# Designing a nanobody against a DUF86 domain-containing protein

The target is a DUF86 domain-containing protein from a Planctomycetota bacterium.

Target sequence: MNIEEIRVKIDHLCDNLEKLAVIPQGSLAEFSSDFMHVDSAIHRLQTGIQALIDVASYVAARRGLPMARTSKDILANLERAGLLPAGSTDRFAPMLAFRNRVVHLYDRVDPGIVYRILTEERGDLRNLLDELLRLLED

Starting nanobody, numbered sequentially along the chain: EVQLVESGGGLVQAGGSLRLSCAASGSISNVFSMGWYRQAPGKQRVVVASIRLRIFTDYSNSVKGRFTISRDNAKNTVYLQMNSLKPEDTAVYYCWLWFFGSQKYWGQGTQVTVSS

The predicted pose of the binder on its target:
């Protein structure tokens, strides 16, 4: 993956974070009242999480870290190398689990689960992006 | 290549305000990070405020609540609003821009002097 591809993934992730913030989410009932709220949240979370993993993989490769077999191992390698704060892998685990659920069970993802990720876990996606940008900057 | 010119520095009494400007010679729409750092005589430079992408804004603890960074993409300009200035804020202030995948660009700096 080259530098231009990573730039595009970062821009996409930033766009997803902005749009996730404006999806009506004052309550589960409000969120679930329109399938477009749920579908947009699923799409933007899934593609945003994948973009973050791709950026993390790029950073790990630039730093000469061992090749990882899983997305969790990419983050664990960065954390073990002191490049991410302690606990970063565990904090992001719900997002990885959500992405895996959507990939395998797309038509059966419970809106309640999506709502919890959207409202309670999205901050970890944002925070990990910020950490990866710091590593790319210098 | 982008050139940066800082302005708005000067002498101000403690408790006063200044607004620094950093004019870029080209578009800042694609900037991934931008910010201000300062360097006082005999001290290491420190970052005082930064914007990364369009959603992350950070301030050093010494200026939080008193300084505000902002951008105007139409004018290709980054601002630092400095309120409640203290003598400890006396330094040369530099802006910087980073276009992802390239070197950072810095200006030549503007002097801020806060008298007691």
């Amino acid at each position: 993956m080259n530098i231009e591809e990573i730039r595009v993934k970062i821009d996409h992730l930033c766009d997803n974070l902005e749009k996730l913030a404006v999806i009506p989410q004052g309550s589960l009932a409000e969120f679930s009242s329109d399938f477009m709220h749920v579908d947009s949240a699923i799409h933007r979370l899934q593609t945003g999480i994948q973009a973050l993993i791709d950026v993390a993989s790029y950073v790990a490769a630039r730093r000469g870290l061992p090749m990882a077999r899983t997305s969790k191992d990419i983050l664990a390698n960065l954390e073990r190398a002191g490049l991410l704060p302690a606990g970063s892998t565990d904090r992001f685990a719900p997002m990885l689990a959500f992405r895996n659920r959507v990939v395998h069970l797309y038509d059966r993802v419970d809106p309640g689960i999506v709502y919890r990720i959207l409202t309670e876990e999205r901050g970890d996606l944002r925070n990990l992006l910020d950490e990866l940008l710091r590593l790319l900057e210098d | 290549e982008v050139q940066l010119v800082e302005s708005g520095g000067g002498l101000v009494q403690a408790g006063g305000s200044l607004r620094l400007s950093c004019a870029a010679s080209g578009s800042i729409s694609n900037v991934f990070s931008m910010g201000w750092y300062r360097q006082a005589p005999g001290k290491q430079r420190v970052v005082v405020a930064s914007i990364r992408l369009r959603i992350f804004t950070d301030y050093s603890n010494s200026v939080k609540g008193r300084f505000t960074i902002s951008r105007d993409n139409a004018k290709n300009t980054v601002y630092l609003q400095m309120n409640s200035l203290k003598p400890e804020d006396t330094a040369v202030y530099y802006c910087w821009l980073w276009f992802f995948g390239s070197q950072k660009y810095w200006g030549q700096g503007t002097q801020v002097t806060v008298s007691s």

Every structure and every effect on binding described here comes from computer prediction of the complex, not from measurement.

## Design 1: F32->L

F32->L, in CDR1, is computed to be favorable. The phenylalanine lies against the target's R7 and I10, while leucine keeps only R7. Elsewhere, the backbone of binder N30 gains a hydrogen bond to R7, and binder W96 gains one to target E137. The smaller side chain may let the loops settle more comfortably. This design becomes the current lead.

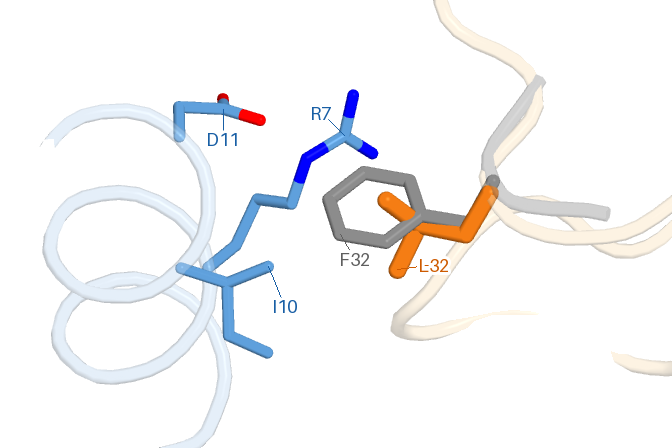
F32->L beside target R7, I10 and D11, with the old side chain in gray, the new one in orange and target residues in blue. Throughout, dashed lines are the polar contacts of just the one model drawn; some don't hold up in repeat predictions, and the text doesn't count them.

## Design 2: F100->L

In CDR3, F100->L is expected to help. The ring covers a largely nonpolar patch formed by target I3, I6, R7, I10 and L136. Leucine retains I3, R7 and L136, and the hydrogen bond from binder W96 disappears. These losses do not explain the gain, though a compact hydrophobic group may simply fit better. The current lead now carries L32 and L100.

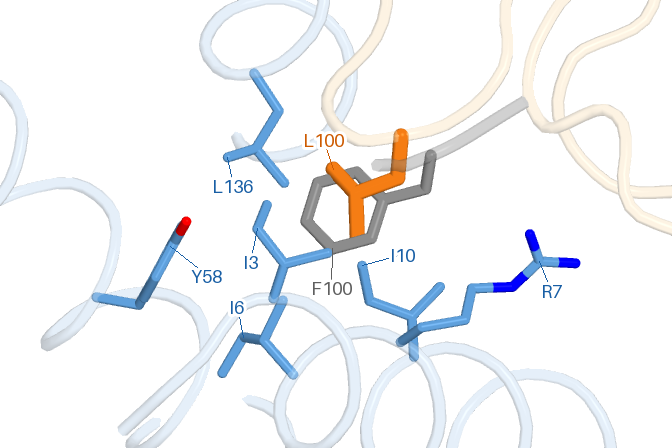
F100->L with target I3, I6, R7, I10 and L136.

## Design 3: I55->L

The CDR2 change I55->L is computed to be neutral. Both residues touch target C14 and hydrogen-bond through their backbone to R126, and leucine trades contact with E18 for L17. A backbone bond need not depend on side-chain branching, which may be why the two isomers are interchangeable. The current lead keeps I55.

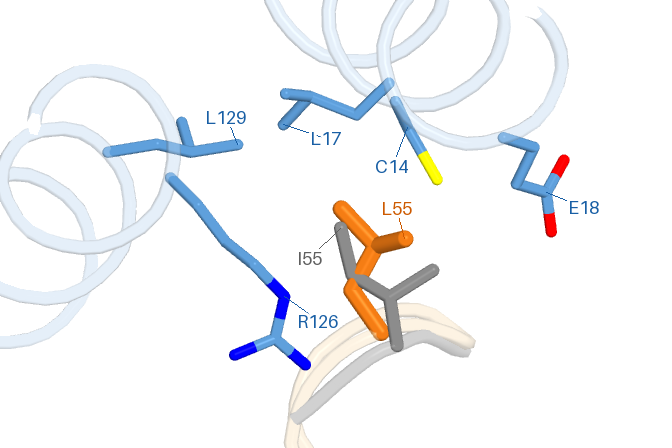
I55->L among target C14, L17, E18, R126 and L129.

## Design 4: F56->L

F56->L is expected to hurt badly. This CDR2 phenylalanine spans R126, L129, D130 and L133 on a target helix, whereas leucine reaches only the charged pair, R126 and D130. The rest of the loop adjusts: binder L53 picks up L129 and D130 but leaves I10, and binder R52 and R54 lose their packing against R134 and E18. The ring's reach to the two target leucines seems to hold CDR2 in place, and F56 stays.

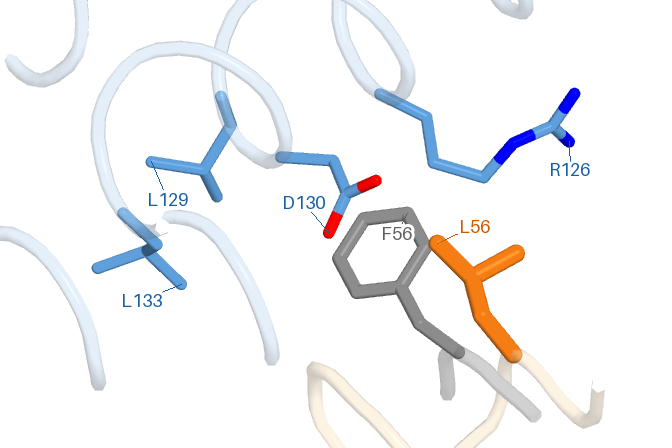
F56->L against target R126, L129, D130 and L133.

## Design 5: F56->K + L100->Q

Together, F56->K + L100->Q are computed to be strongly unfavorable. No reliable binding arrangement emerges, so there are no new contacts to read. Both changes put polar groups where the current lead covers hydrophobic target residues, L129 and L133 in one case and I3 and L136 in the other. Burying such groups is costly, but the blame cannot be divided between them. Neither is kept.

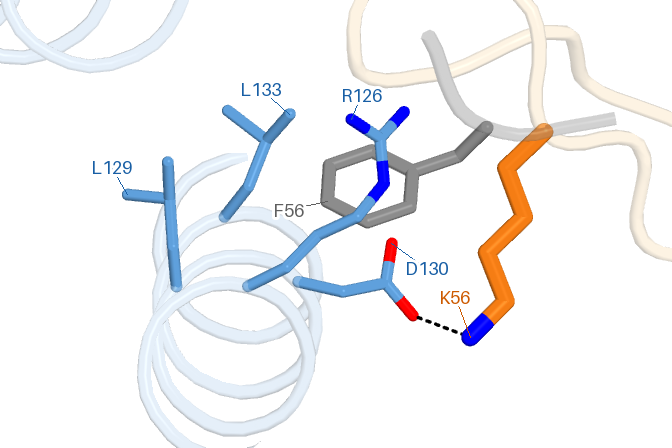
F56->K with target R126, L129, D130 and L133.

## Design 6: F56->V

A large loss of binding is expected from F56->V. Of the target residues under the ring, valine touches only R126. Binder L53 loses I10, and binder R54 no longer lies against C14 and E18. Added contacts from binder N30 to R7 and from binder R52 to D130 do not make up for this. As with leucine, a smaller hydrophobic group appears unable to fill the site, so the current lead stands.

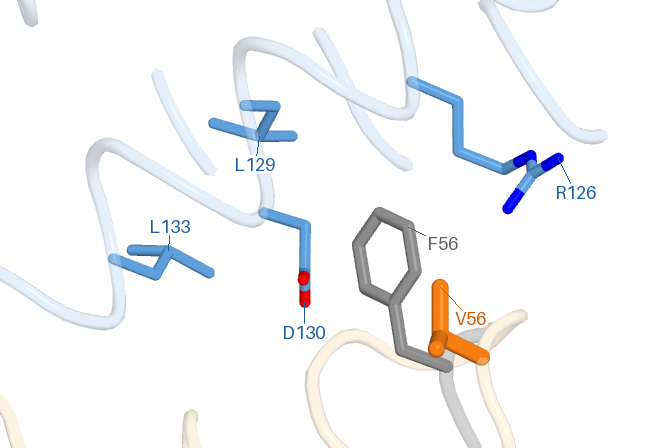
F56->V near target R126, L129, D130 and L133.

## Design 7: R52->Y

R52->Y, also in CDR2, is computed to be very unfavorable. The arginine forms a salt bridge with target D130 and rests along L133 and R134, despite sharing the latter's charge. With tyrosine, the nanobody cannot be placed on the target with confidence. A rigid, neutral ring probably cannot stand in for a flexible chain with a positive tip. R52 is retained.

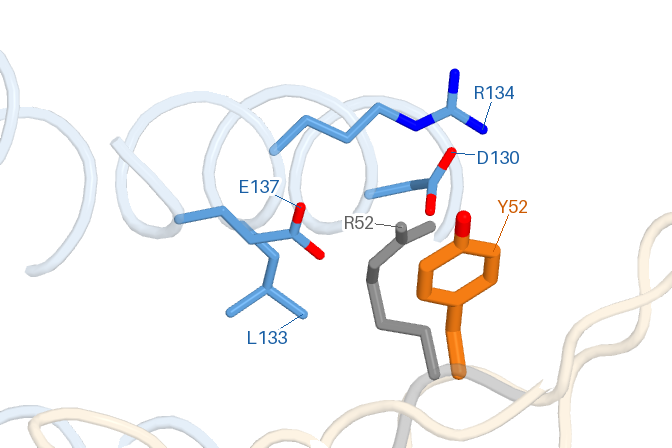
R52->Y amid target D130, L133, R134 and E137.

## Design 8: S33->V

The CDR1 change S33->V is expected to hurt considerably. Serine donates a hydrogen bond to target E137, while valine cannot and instead meets L133, as binder L32 now does too. In CDR2, L53 moves from target I10 toward L129 and D130, R54 loses its packing against E18, and I55 leaves C14. Either the missing bond or the added bulk could be responsible. The change is discarded.

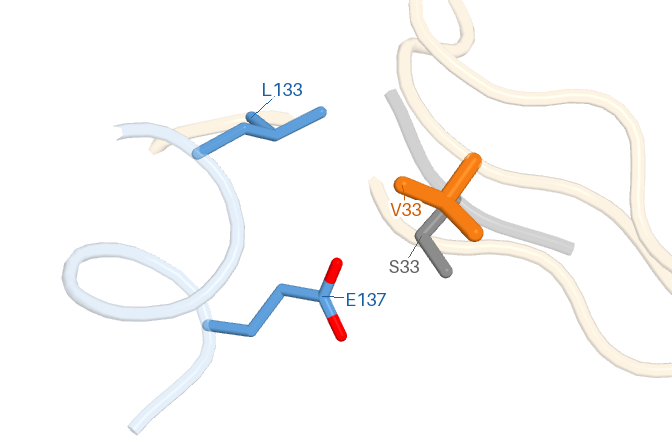
S33->V next to target L133 and E137.

## Design 9: R54->K

Swapping one basic residue for another in CDR2, R54->K is expected to make little difference. Lysine, like arginine, lies along target C14 and E18 and forms a salt bridge with E18. A long chain ending in a positive charge appears sufficient here. With nothing gained, the current lead keeps R54.

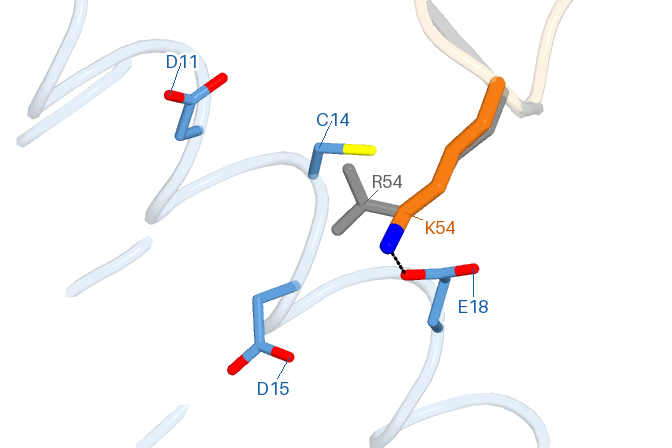
R54->K facing target D11, C14, D15 and E18.

## Design 10: R54->Y + W98->H

The pair R54->Y + W98->H is computed to be highly unfavorable. The prediction finds no dependable placement for the binder. Tyrosine removes the charge that pairs with target E18, and histidine offers a smaller, more polar ring than the CDR3 tryptophan that covers target L136 and E137. Either could be the cause, and both are dropped.

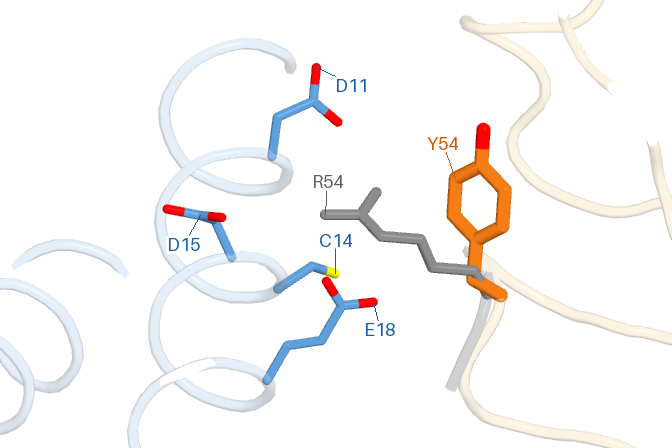
R54->Y with target D11, C14, D15 and E18.

## Design 11: G101->L

G101->L, in CDR3, is expected to hurt greatly. Glycine only grazes target I3, while leucine makes fuller contact with I3 and also reaches L136. The contacts alone therefore do not account for the result. Glycine permits backbone angles that other residues resist, so the loop may need it to turn, or there may be too little room for a side chain. G101 stays.

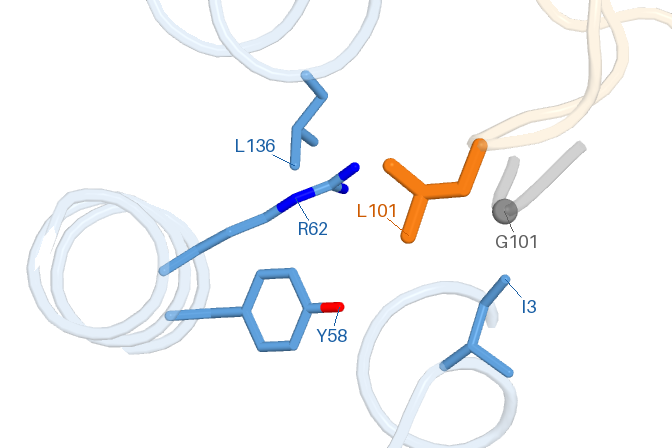
G101->L near target I3, Y58, R62 and L136.

## Design 12: R52->N + I55->H

Making R52->N + I55->H in CDR2 is computed to be strongly unfavorable. The modelled complex is too uncertain for its contacts to be interpreted. Asparagine lacks the charge for a salt bridge to target D130, and histidine brings a polar ring to the spot where isoleucine meets C14 and E18. The result agrees with a need for R52, although it does not isolate that position. The current lead is unchanged.

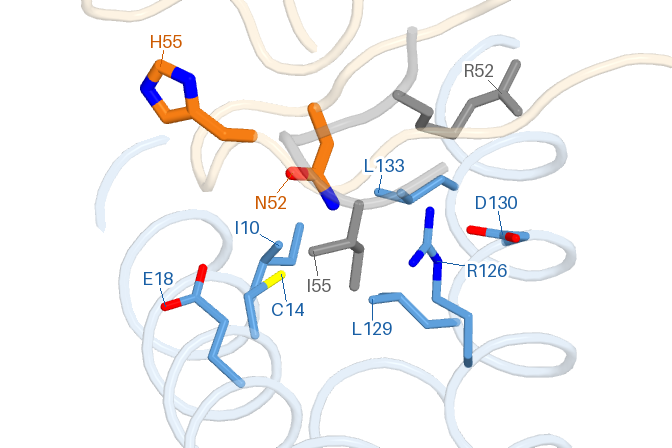
R52->N + I55->H with target C14, E18, R126, D130 and L133.

## Design 13: S33->G

For S33->G, the computed effect is negligible. The hydrogen bond to target E137 is gone, and glycine makes no lasting contact in its place. Since that bond appears dispensable, the trouble with valine in design 8 is more likely its branched bulk. Position 33 seems mainly to need a small residue, and the current lead keeps serine.

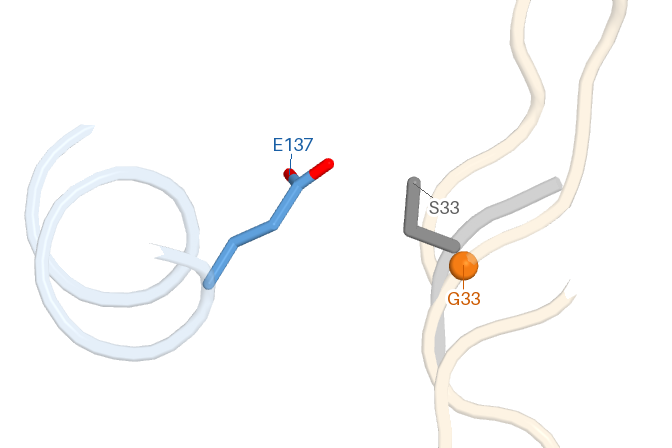
S33->G beside target E137.

## Design 14: R52->M + W98->Y

R52->M + W98->Y is expected to hurt severely. Again, no trustworthy complex is obtained. Methionine is long and flexible like arginine but cannot pair with target D130, and tyrosine offers less ring surface than tryptophan to target L136 and E137. Every replacement tried at position 52 removes its charge and fares poorly, though only R52->Y is tested alone. Neither change is carried forward.

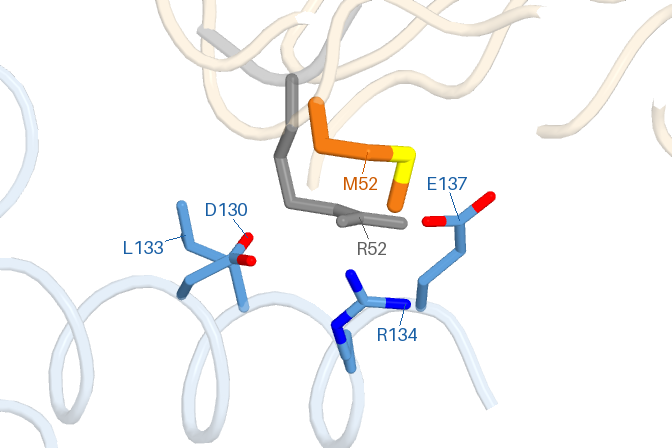
R52->M laid onto the earlier design's pose, with target D130, L133, R134 and E137.

## Design 15: N30->E + W96->I

Combined, N30->E + W96->I are computed to be unfavorable. In CDR1, glutamate touches target R7 but lacks the backbone hydrogen bond that asparagine makes to it. In CDR3, tryptophan only brushes target E137, and isoleucine has no consistent target contact. The cost may come from the lost bond or from weaker support for CDR3 within the binder. Both are set aside.

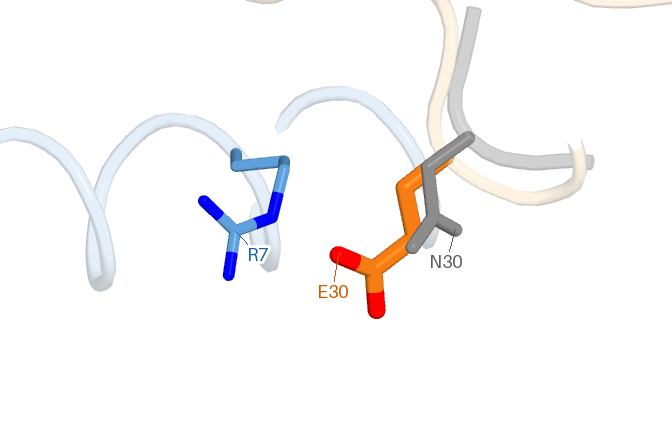
N30->E beside target R7.

## Design 16: N30->D + D58->N

N30->D + D58->N is expected to help. Aspartate at binder position 30 preserves the backbone hydrogen bond to target R7 and puts a negative charge near that arginine. In CDR2, binder D58 forms a salt bridge with target R134 but also sits close to the like-charged D130. Asparagine gives up both the bridge and the repulsion, only skimming D130, and binder F56 loses touch with L133. Better charge matching is a plausible explanation, but neither change can be credited alone. Both join the current lead.

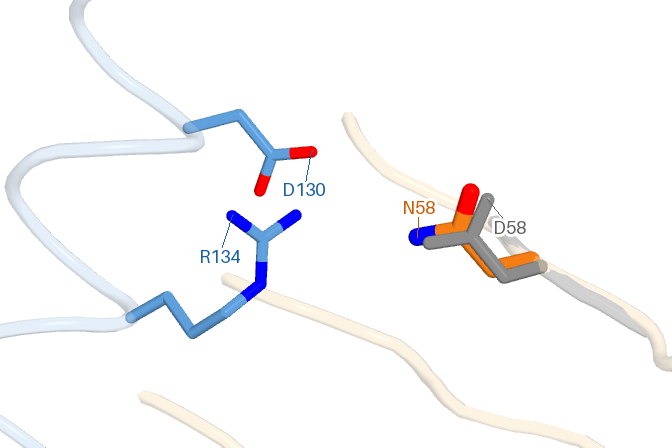
D58->N with target D130 and R134.

## Design 17: W98->K

On its own, W98->K is computed to be very unfavorable. Tryptophan covers target L136 and E137, while lysine touches only E137 and forms no salt bridge with it. Binder L32 shifts toward L136 and E137, and both L32 and D30 lose their hold on target R7. Binder S33 now rests against E137, while K104 loses its packing there. The broad ring seems to keep the neighboring loops positioned, so W98 remains.

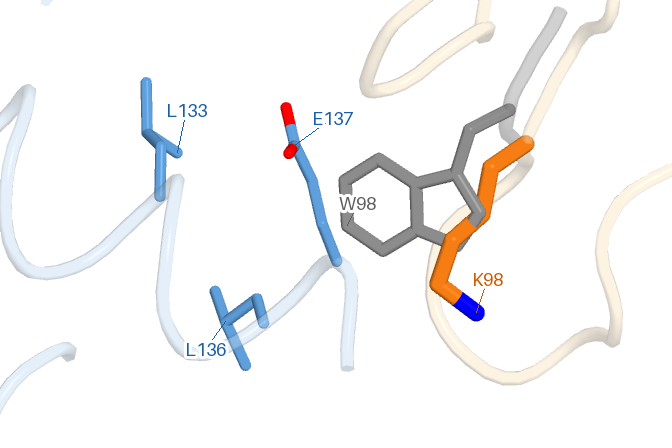
W98->K by target L133, L136 and E137.

## Design 18: L53->A + W98->F

The combination L53->A + W98->F is expected to hurt. Leucine in CDR2 sits among target I10, C14 and L133, which alanine scarcely reaches, while phenylalanine keeps tryptophan's contacts with L136 and E137. Binder D30 and L32 lose R7, binder R54 gains a salt bridge to D11 but loses packing against E18, and binder F56 regains L133. A gap left by alanine is a likely cost, though the smaller ring may contribute. Neither change is adopted.

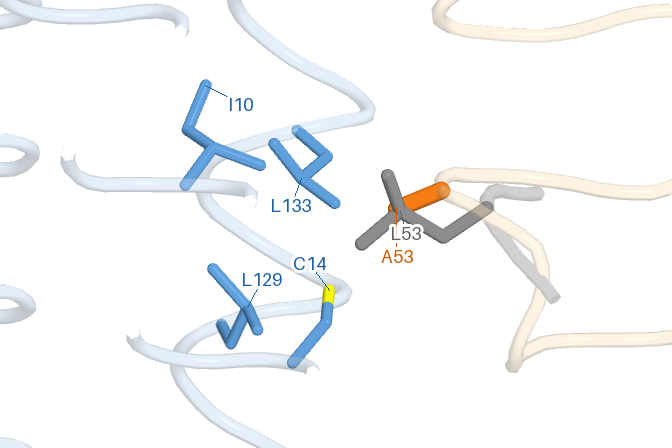
L53->A among target I10, C14, L129 and L133.

## The final nanobody and what the target favors

The best design overall is design 16, which carries N30->D + F32->L + D58->N + F100->L. It is predicted to bind far better than the starting nanobody, with a confidently modelled interface.

Final sequence: EVQLVESGGGLVQAGGSLRLSCAASGSISDVLSMGWYRQAPGKQRVVVASIRLRIFTNYSNSVKGRFTISRDNAKNTVYLQMNSLKPEDTAVYYCWLWFLGSQKYWGQGTQVTVSS

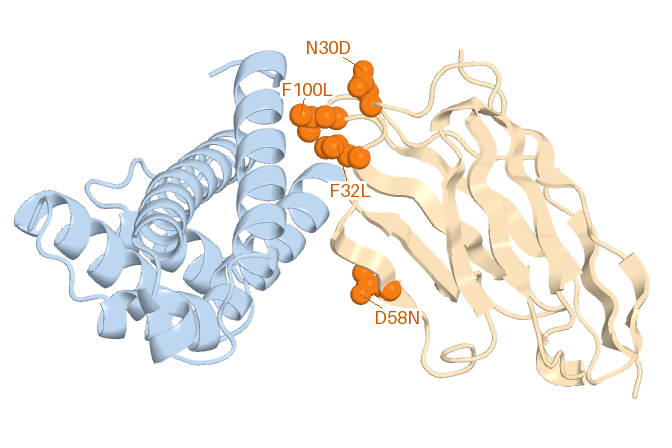
The whole final complex, with the target in pale blue, the binder in pale orange and the side chains that differ from the start as orange spheres.

The predictions favor a binder that covers the hydrophobic strip along the target's helices with side chains of well-matched size. Binder L53 meets target I10, C14 and L133, with isoleucine or leucine at 55 beside C14. Large aromatic residues are favored at 56, over target R126, L129 and D130, and at 98, over L136 and E137. Near target R7, leucine is preferred to phenylalanine at both 32 and 100.

Around that strip, the predictions favor positive charges facing the target's acidic residues. In the final model, binder R52 pairs with D130 and E137, R54 with E18, and K104 with E137, and lysine serves about as well at 54. Aspartate at 30, near target R7, and a neutral asparagine at 58, near target D130, are favored as a pair.

The changes to avoid, by these predictions, are shrinking F56, removing the charge of R52, replacing W98 with lysine, and adding bulk at 33 or 101, where small residues fare best even though larger ones make new hydrophobic contacts.